Side-chain changes in a nanobody directed at an archaeal Aha1-like domain

A binder at this site must satisfy two kinds of chemistry at once: a helix that mixes nonpolar and charged side chains, and a neighbouring stretch of strand and loop that sets a lysine beside an aspartate. Covering these groups displaces water, and buried charges need new partners in return. The target is an Activator of Hsp90 ATPase homologue 1/2-like C-terminal domain-containing protein from unclassified Thermoplasmatales, and the binder is a 113-residue nanobody. None of these binders has been made or assayed, and all structures and binding effects are predictions.

Target sequence: MKSTLKKGVTIKKRPEAVWKALTDPAMTKRWIMGLEVSSEWVAGGPITRKGFKDGNEIIHKGTIRSAEVLKTLQFTDFGMELGLYDTPENYTRITYNLSFNGSGTMLSVVEDHFNGNEKRYKDAEAFWEAVLSELKRTVES

Starting nanobody: EVQLVESGGGVVQPGGSLRLSCVASRITSRLVLMAWYRQTPGNQRDWLATIMFSGTTNYADSVKGRFTVSRDNAKNTVYLQMNSLRPEDTALYYCRDDFRNYWGQGTLVTVSS

Predicted structure:
């Protein structure tokens, strides 16, 4: 079973625009299923992604592992709606890396620590495939 | 834009069964999160069931044990199997792409003698 998920997209904008899309709650709302991100972007500090679907609150929470502005952002993630126990083994780790090539920004997304949960891996793969195309459309528009 | 077309609605007696289908087209990526809702006149749409790409499901208490959602990812189709139908299940049934927030047009289910 695969344990590390890696997806990428090239966005025809500078890293500043891509970084804003990853960290600005109004931007994340547009490409992550209506979820607004909130964090102080400091290692060890919290990150939440919150939204509503049909009156029900959706909450993802985690901890910032590292944040290098315009370069990398790594955090852990747990969705309250998953019906899993809120324990360390049920947190995955998400890593964004940005690389500018002179004409566009390459965004790499890595998610790991699925802890052998094949259904979570499969759902994450479908999720990232869909949202990265929305991210590209949102930023390039 | 994704387009969702429900089918399979009709008239059925109490205690009967019916299977609804929702076919998605014009999609640019996989159907990450799909759901079934229903609506009676004058009321808000009620959530019934959700299914993730992996097949993981959740159900509203009102239909748990009687309704089963499933999907065929190769056909971009989601199903709602409804068993032990009751007159109060009479409603317009909607498929929704909960990921992209697109609704189908609905299919009518009438449960009556």
């Amino acid at each position: 079973m695969k344990s590390t998920l890696k997806k990428g997209v090239t966005i025809k904008k500078r890293p500043e625009a891509v970084w804003k899309a990853l960290t600005d709650p109004a931007m994340t709302k547009r490409w992550i299923m209506g979820l607004e991100v909130s964090s102080e972007w400091v290692a060890g500090g919290p990150i939440t992604r919150k939204g509503f679907k049909d009156g029900n609150e959706i909450i993802h929470k985690g901890t910032i592992r590292s944040a290098e502005v315009l370069k990398t952002l790594q955090f852990t993630d747990f969705g309250m709606e998953l019906g899993l126990y809120d324990t360390p083994e049920n947190y995955t780790r998400i890593t964004y890396n940005l690389s500018f090539n002179g004409s566009g920004t390459m965004l790499s997304v890595v998610e790991d620590h699925f802890n052998g949960n094949e259904k979570r891996y499969k759902d994450a793969e479908a999720f990232w495939e869909a949202v990265l195309s929305e991210l590209k459309r949102t930023v390039e528009s | 834009e994704v387009q969702l077309v429900e089918s399979g609605g009709g008239v059925v007696q109490p205690g009967g069964s019916l299977r609804l289908s929702c076919v998605a087209s014009r999609i640019t990526s996989r159907l990450v999160l799909m759901a079934w809702y229903r609506q009676t006149p004058g009321n808000q749409r009620d959530w019934l069931a959700t299914i993730m790409f992996s097949g993981t499901t959740n159900y509203a208490d009102s239909v748990k044990g009687r309704f089963t959602v499933s999907r065929d990812n190769a056909k971009n189709t989601v199903y709602l199997q409804m068993n032990s139908l009751r007159p109060e299940d009479t409603a317009l049934y909607y498929c929704r792409d909960d990921f992209r927030n697109y609704w189908g047009q609905g299919t009518l289910v009438t449960v009556s003698s």

Residues are numbered sequentially along each chain, without an antibody numbering scheme. In the starting model, CDR1 and CDR2 lie against the target helix, binder Phe99 of CDR3 covers a nonpolar patch, and binder Tyr37 and Arg96 engage target Asp54. Each design is compared with the template, the best design up to that point.

If R30P is engineered into CDR1, the target is predicted to find the nanobody a much tighter partner. Binder Arg30 rests against target Ala126 and Glu129 and forms a salt bridge with the latter. Proline keeps the packing and gives up the bridge. Its ring restricts the backbone, so a loop held in a suitable shape may be worth more than an exposed ion pair. This design becomes the template.

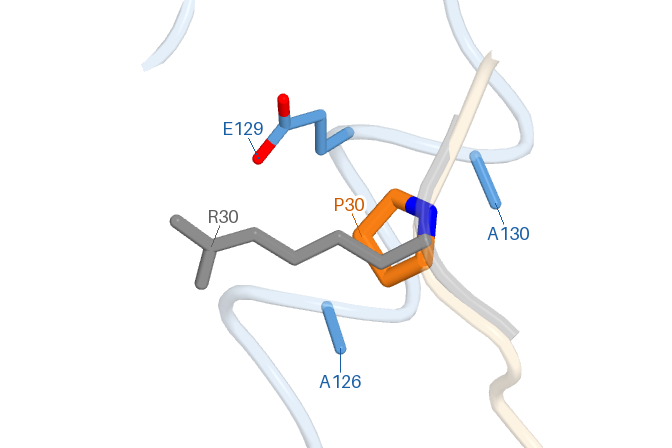
R30P beside target Ala126, Glu129 and Ala130, with the old side chain gray, the new one orange and target residues blue. Each close-up shows one of several predicted models, with close polar atoms joined by dashes; the description keeps to bonds found in a majority of the models.

When introduced at the same position, P30F severely impairs predicted binding. The proline's fit against target Ala126 and Glu129 gives way to a complex that cannot be placed with confidence. Phenylalanine both frees the backbone and adds bulk, and either could be responsible. Pro30 stays.

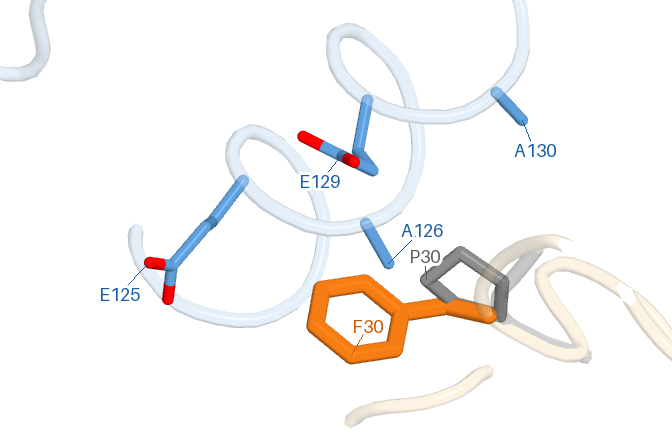
P30F with target Glu125, Ala126, Glu129 and Ala130.

With V32I, the binder is expected to grip the target less well. In the template, binder Val32 touches target Ala126, while isoleucine also reaches Phe127 and Ala130. The extra contact brings no benefit, perhaps because the longer side chain crowds the space between CDR1 and the helix. Valine is retained.

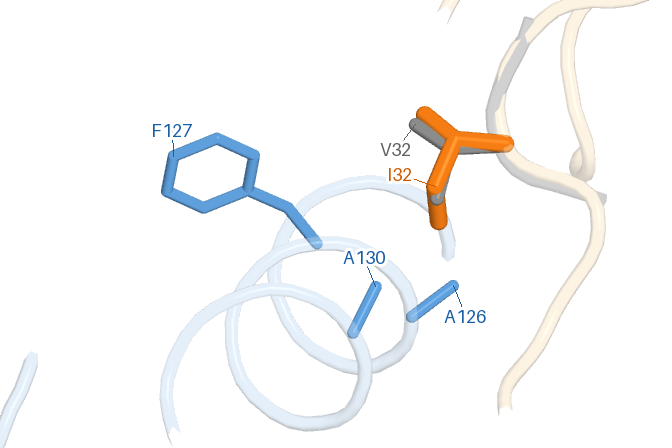
V32I with target Ala126, Phe127 and Ala130.

The computed verdict on F53R in CDR2 is much poorer binding. Binder Phe53 lies against target Lys122 and Ala126 and makes a backbone hydrogen bond to Asp123. With arginine, no reliable binding arrangement emerges. The change removes an aromatic face and would bring a positive charge near Lys122, both plausible costs. It is discarded.

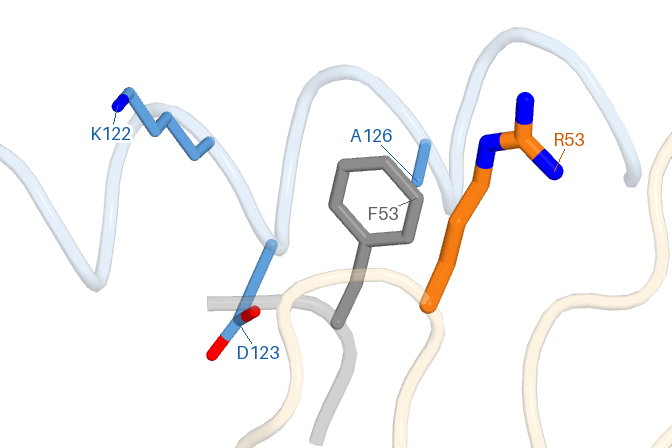
F53R with target Lys122, Asp123 and Ala126.

M52E, also within CDR2, strongly disfavors binding in the model. Binder Met52 sits against target Asp123 as a neutral, flexible neighbour. Glutamate keeps that contact but puts one carboxylate close to another, and repulsion is the likely penalty. The template keeps methionine.

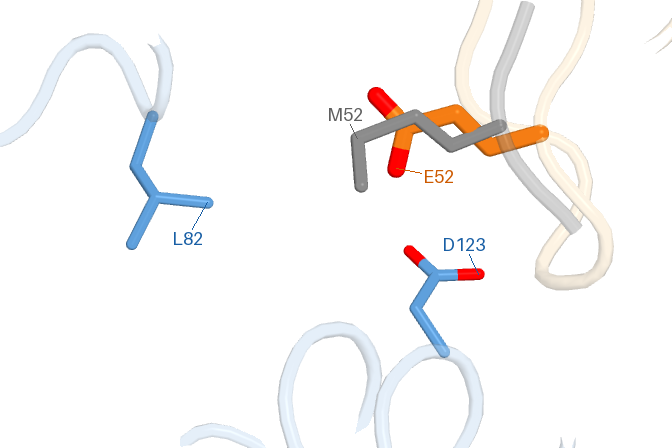
M52E with target Leu82 and Asp123.

If R100S is built into CDR3, the modelled partnership becomes looser. Binder Arg100 only grazes target Ala130, and serine makes no persistent contact with the target. So marginal a contact does not readily explain the loss, and the change is set aside.

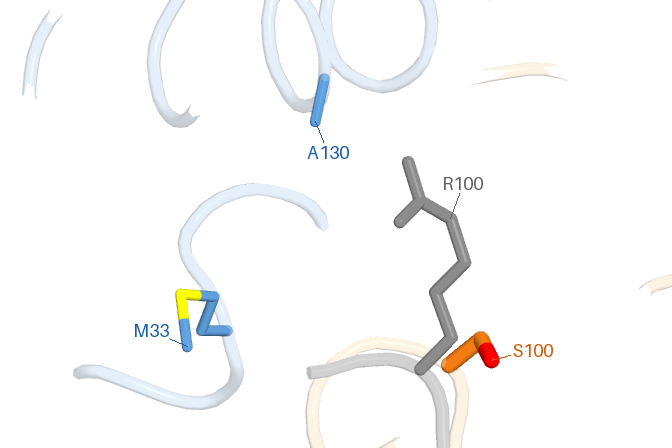
R100S with target Met33 and Ala130.

Introducing R100G greatly impairs predicted binding. Glycine likewise loses the glancing contact with target Ala130. Its greater cost relative to serine may reflect added backbone freedom next to binder Phe99, although the contacts do not show this. Arg100 remains.

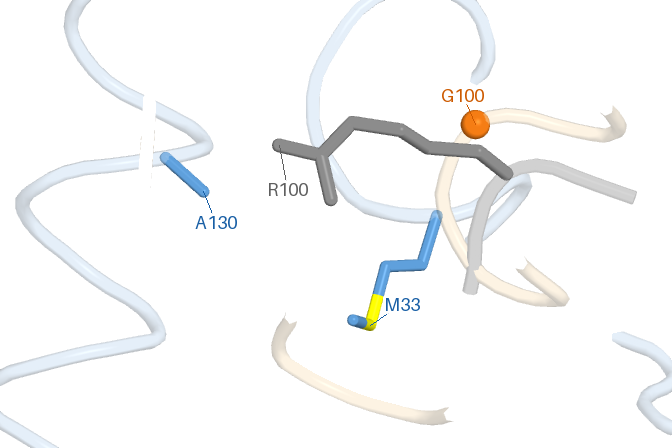
R100G with target Met33 and Ala130.

With S54L, the binder's computed grip is far weaker. Binder Ser54 lies against target Lys119 and hydrogen-bonds to Asp123 through both backbone and side chain. The leucine variant yields no trustworthy pose. Leucine lacks the hydroxyl and probably needs more room than this polar spot offers, so serine is kept.

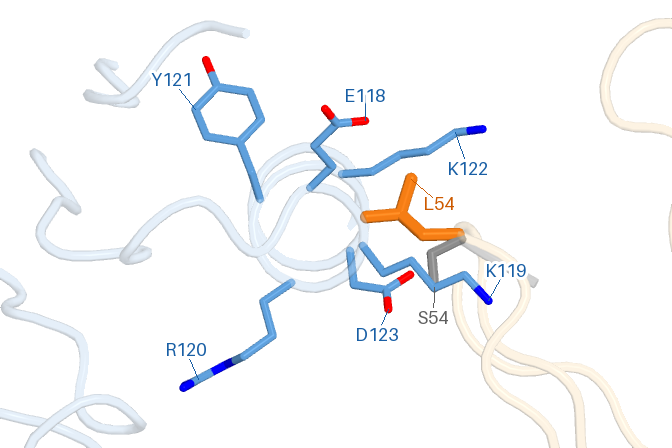
S54L, laid onto the template's pose, with target Lys119, Lys122 and Asp123.

For D98Y together with R100N, the prediction is poorer binding. Binder Asp98 packs against target Lys53 and forms a backbone hydrogen bond with it, although its charge lies near target Asp54. Tyr98 instead contacts target Ile58, and Asn100 has no lasting partner. Binder Pro30 gains contact with target Ala130 and binder Val32 with target Met33, but binder Phe99 loses target Ala130 and Val131. CDR3 appears to shift, though neither change can be blamed alone. Both are dropped.

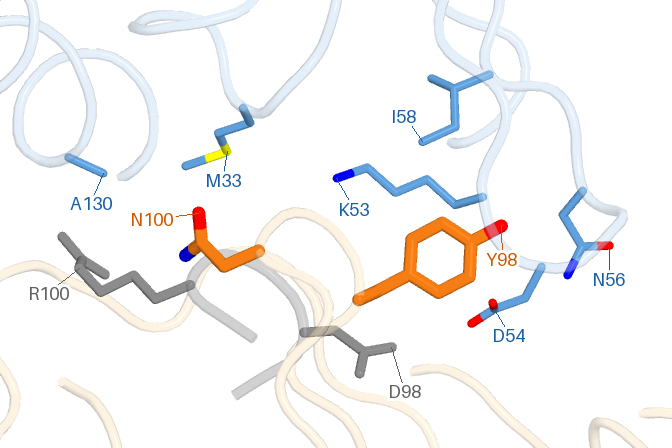
D98Y and R100N with target Lys53, Asp54, Ile58 and Ala130.

Combining S29T and F53Y within the binding loops favors binding in the model. Binder Thr29 rests on target Ala130 as serine does, and Tyr53 preserves the phenylalanine's packing on target Lys122 and Ala126 and its backbone hydrogen bond to Asp123. Binder Phe99 loses contact with Ala130. These contacts do not account for the gain, and the share due to each change is unknown. The pair is carried into a new template.

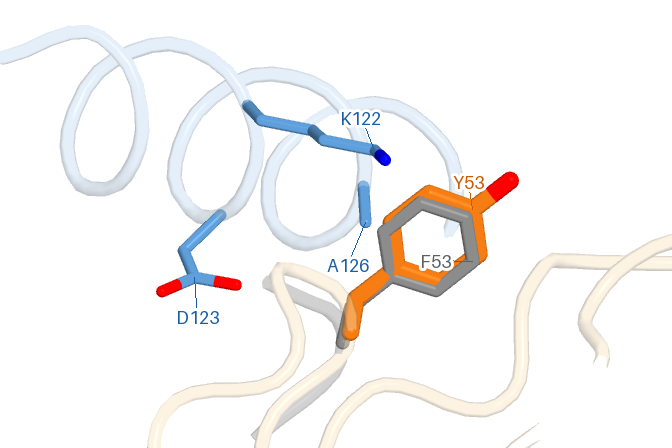
F53Y with target Lys122, Asp123 and Ala126.

If F99L and R100T are made together, the target is expected to find a far looser partner. In the template, binder Phe99 covers target Met33, Phe127 and Val131, while Arg100 brushes Met33 and Ala130. The variant has no dependable pose. Leucine may fill the nonpolar patch less well, but replacing Arg100 is already costly by itself, so the loss cannot be assigned to position 99. Neither change is kept.

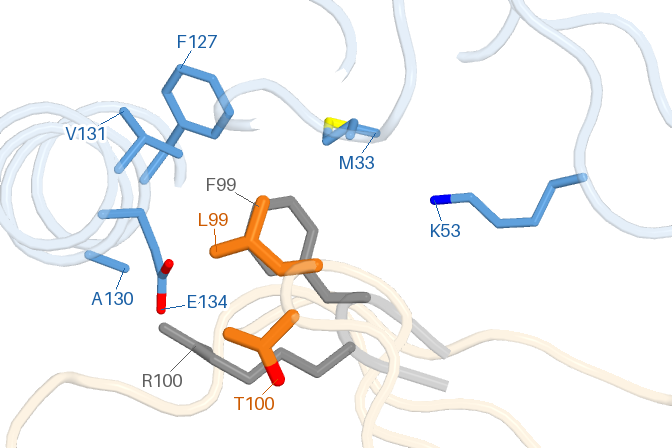
F99L and R100T with target Met33, Phe127, Ala130 and Val131.

When introduced into CDR3, D98S improves predicted binding. Serine gives up the aspartate's packing against target Lys53, retains the backbone hydrogen bond to it, and adds a hydrogen bond to target Asp54. Binder Leu33 now meets target Lys53, and binder Tyr37 and Trp47 close against target Asp54. A small neutral donor presumably suits this acidic neighbour better than another carboxylate does. This design becomes the template.

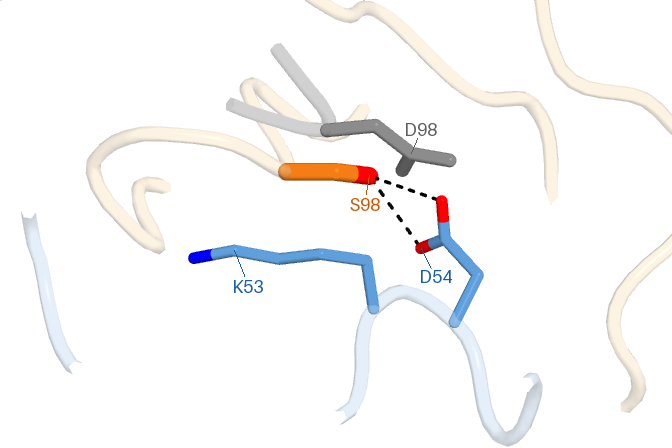
D98S with target Lys53 and Asp54.

With R96K, the modelled grip is about the same. Lysine preserves the salt bridge from binder position 96 to target Asp54, although binder Thr50 loses its hydrogen bond to that aspartate. Either cation seems adequate, and with no advantage from the change, Arg96 stays.

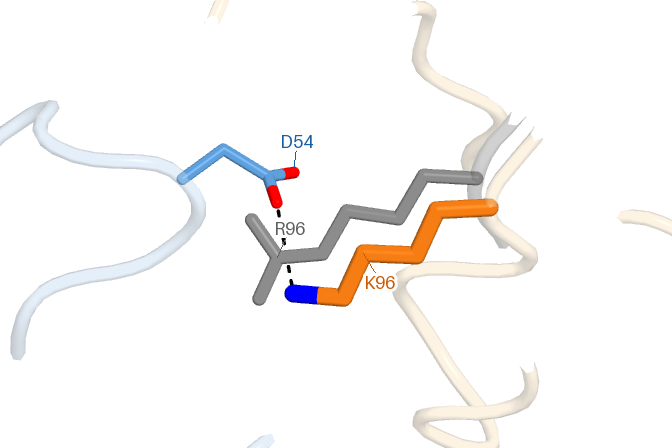
R96K with target Asp54.

The computed result for V32A with L33F is much poorer binding. Binder Ala32 still touches target Ala126, but binder Phe33 contacts target Met33, whereas the leucine rests on target Lys53. Binder Trp47 gains contact with target Asn56, and binder Phe99 loses target Phe127. Shrinking one side chain while enlarging the next may disturb the seating of Phe99, though the two effects cannot be separated. The template is unchanged.

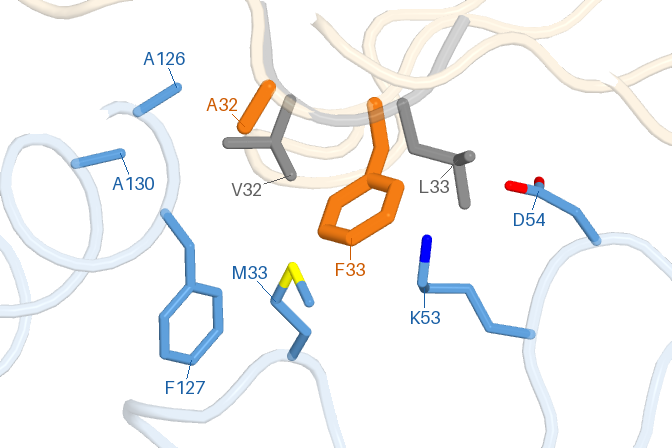
V32A and L33F with target Met33, Lys53, Ala126 and Phe127.

P30N within CDR1 is predicted to disfavor binding. Asparagine keeps the proline's contact with target Ala126 but loses Glu129, while binder Met52 picks up target Leu82. Arginine, phenylalanine and asparagine all fare worse than proline here, consistent with a benefit from its compact, constrained ring. Proline is retained.

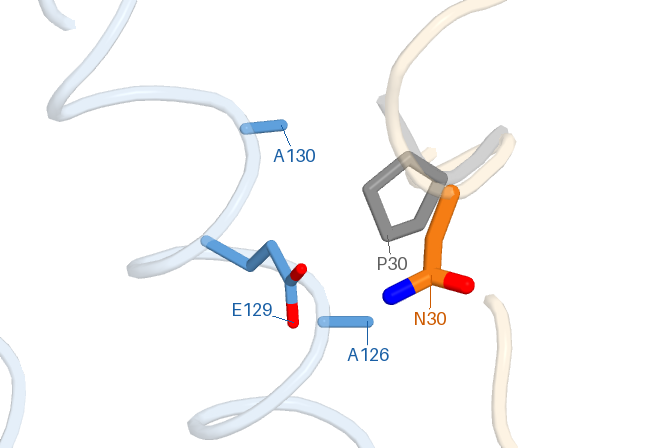
P30N with target Ala126, Glu129 and Ala130.

The best design overall carries S29T, R30P, F53Y and D98S. It is predicted to bind far better than the starting nanobody, and its interface is modelled with confidence.

Final nanobody: EVQLVESGGGVVQPGGSLRLSCVASRITTPLVLMAWYRQTPGNQRDWLATIMYSGTTNYADSVKGRFTVSRDNAKNTVYLQMNSLRPEDTALYYCRDSFRNYWGQGTLVTVSS

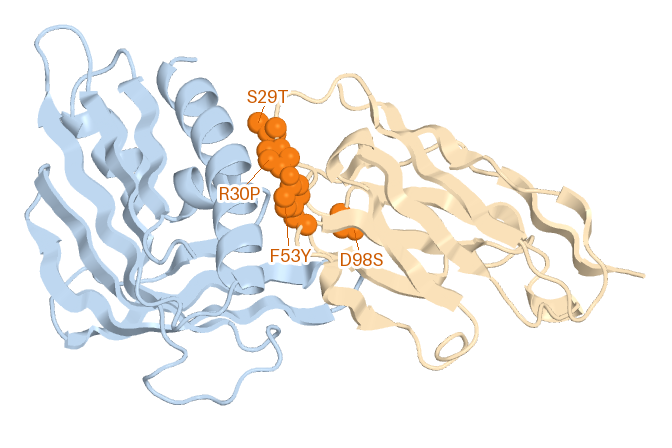
The final complex, with the target pale blue, the binder pale orange and side chains that differ from the start as orange spheres.

Along the target helix, the predictions favor proline at binder position 30 and valine at 32, both against target Ala126, with Thr29 beside target Ala130. In CDR2 they favor neutral Met52 and hydrogen-bonding Ser54 at target Asp123, and an aromatic ring at 53 over target Lys122 and Ala126. Around target Asp54, they favor a small hydroxyl side chain at binder position 98 and a cation at 96, supported by Tyr37, Trp47 and Thr50. Binder Phe99 covers target Met33, Phe127, Ala130 and Val131 and is best kept along with Arg100, although it is never changed alone. The predictions argue against acidic side chains facing either target aspartate, arginine at binder position 53, added bulk at 32 or 54, and small replacements for Arg100.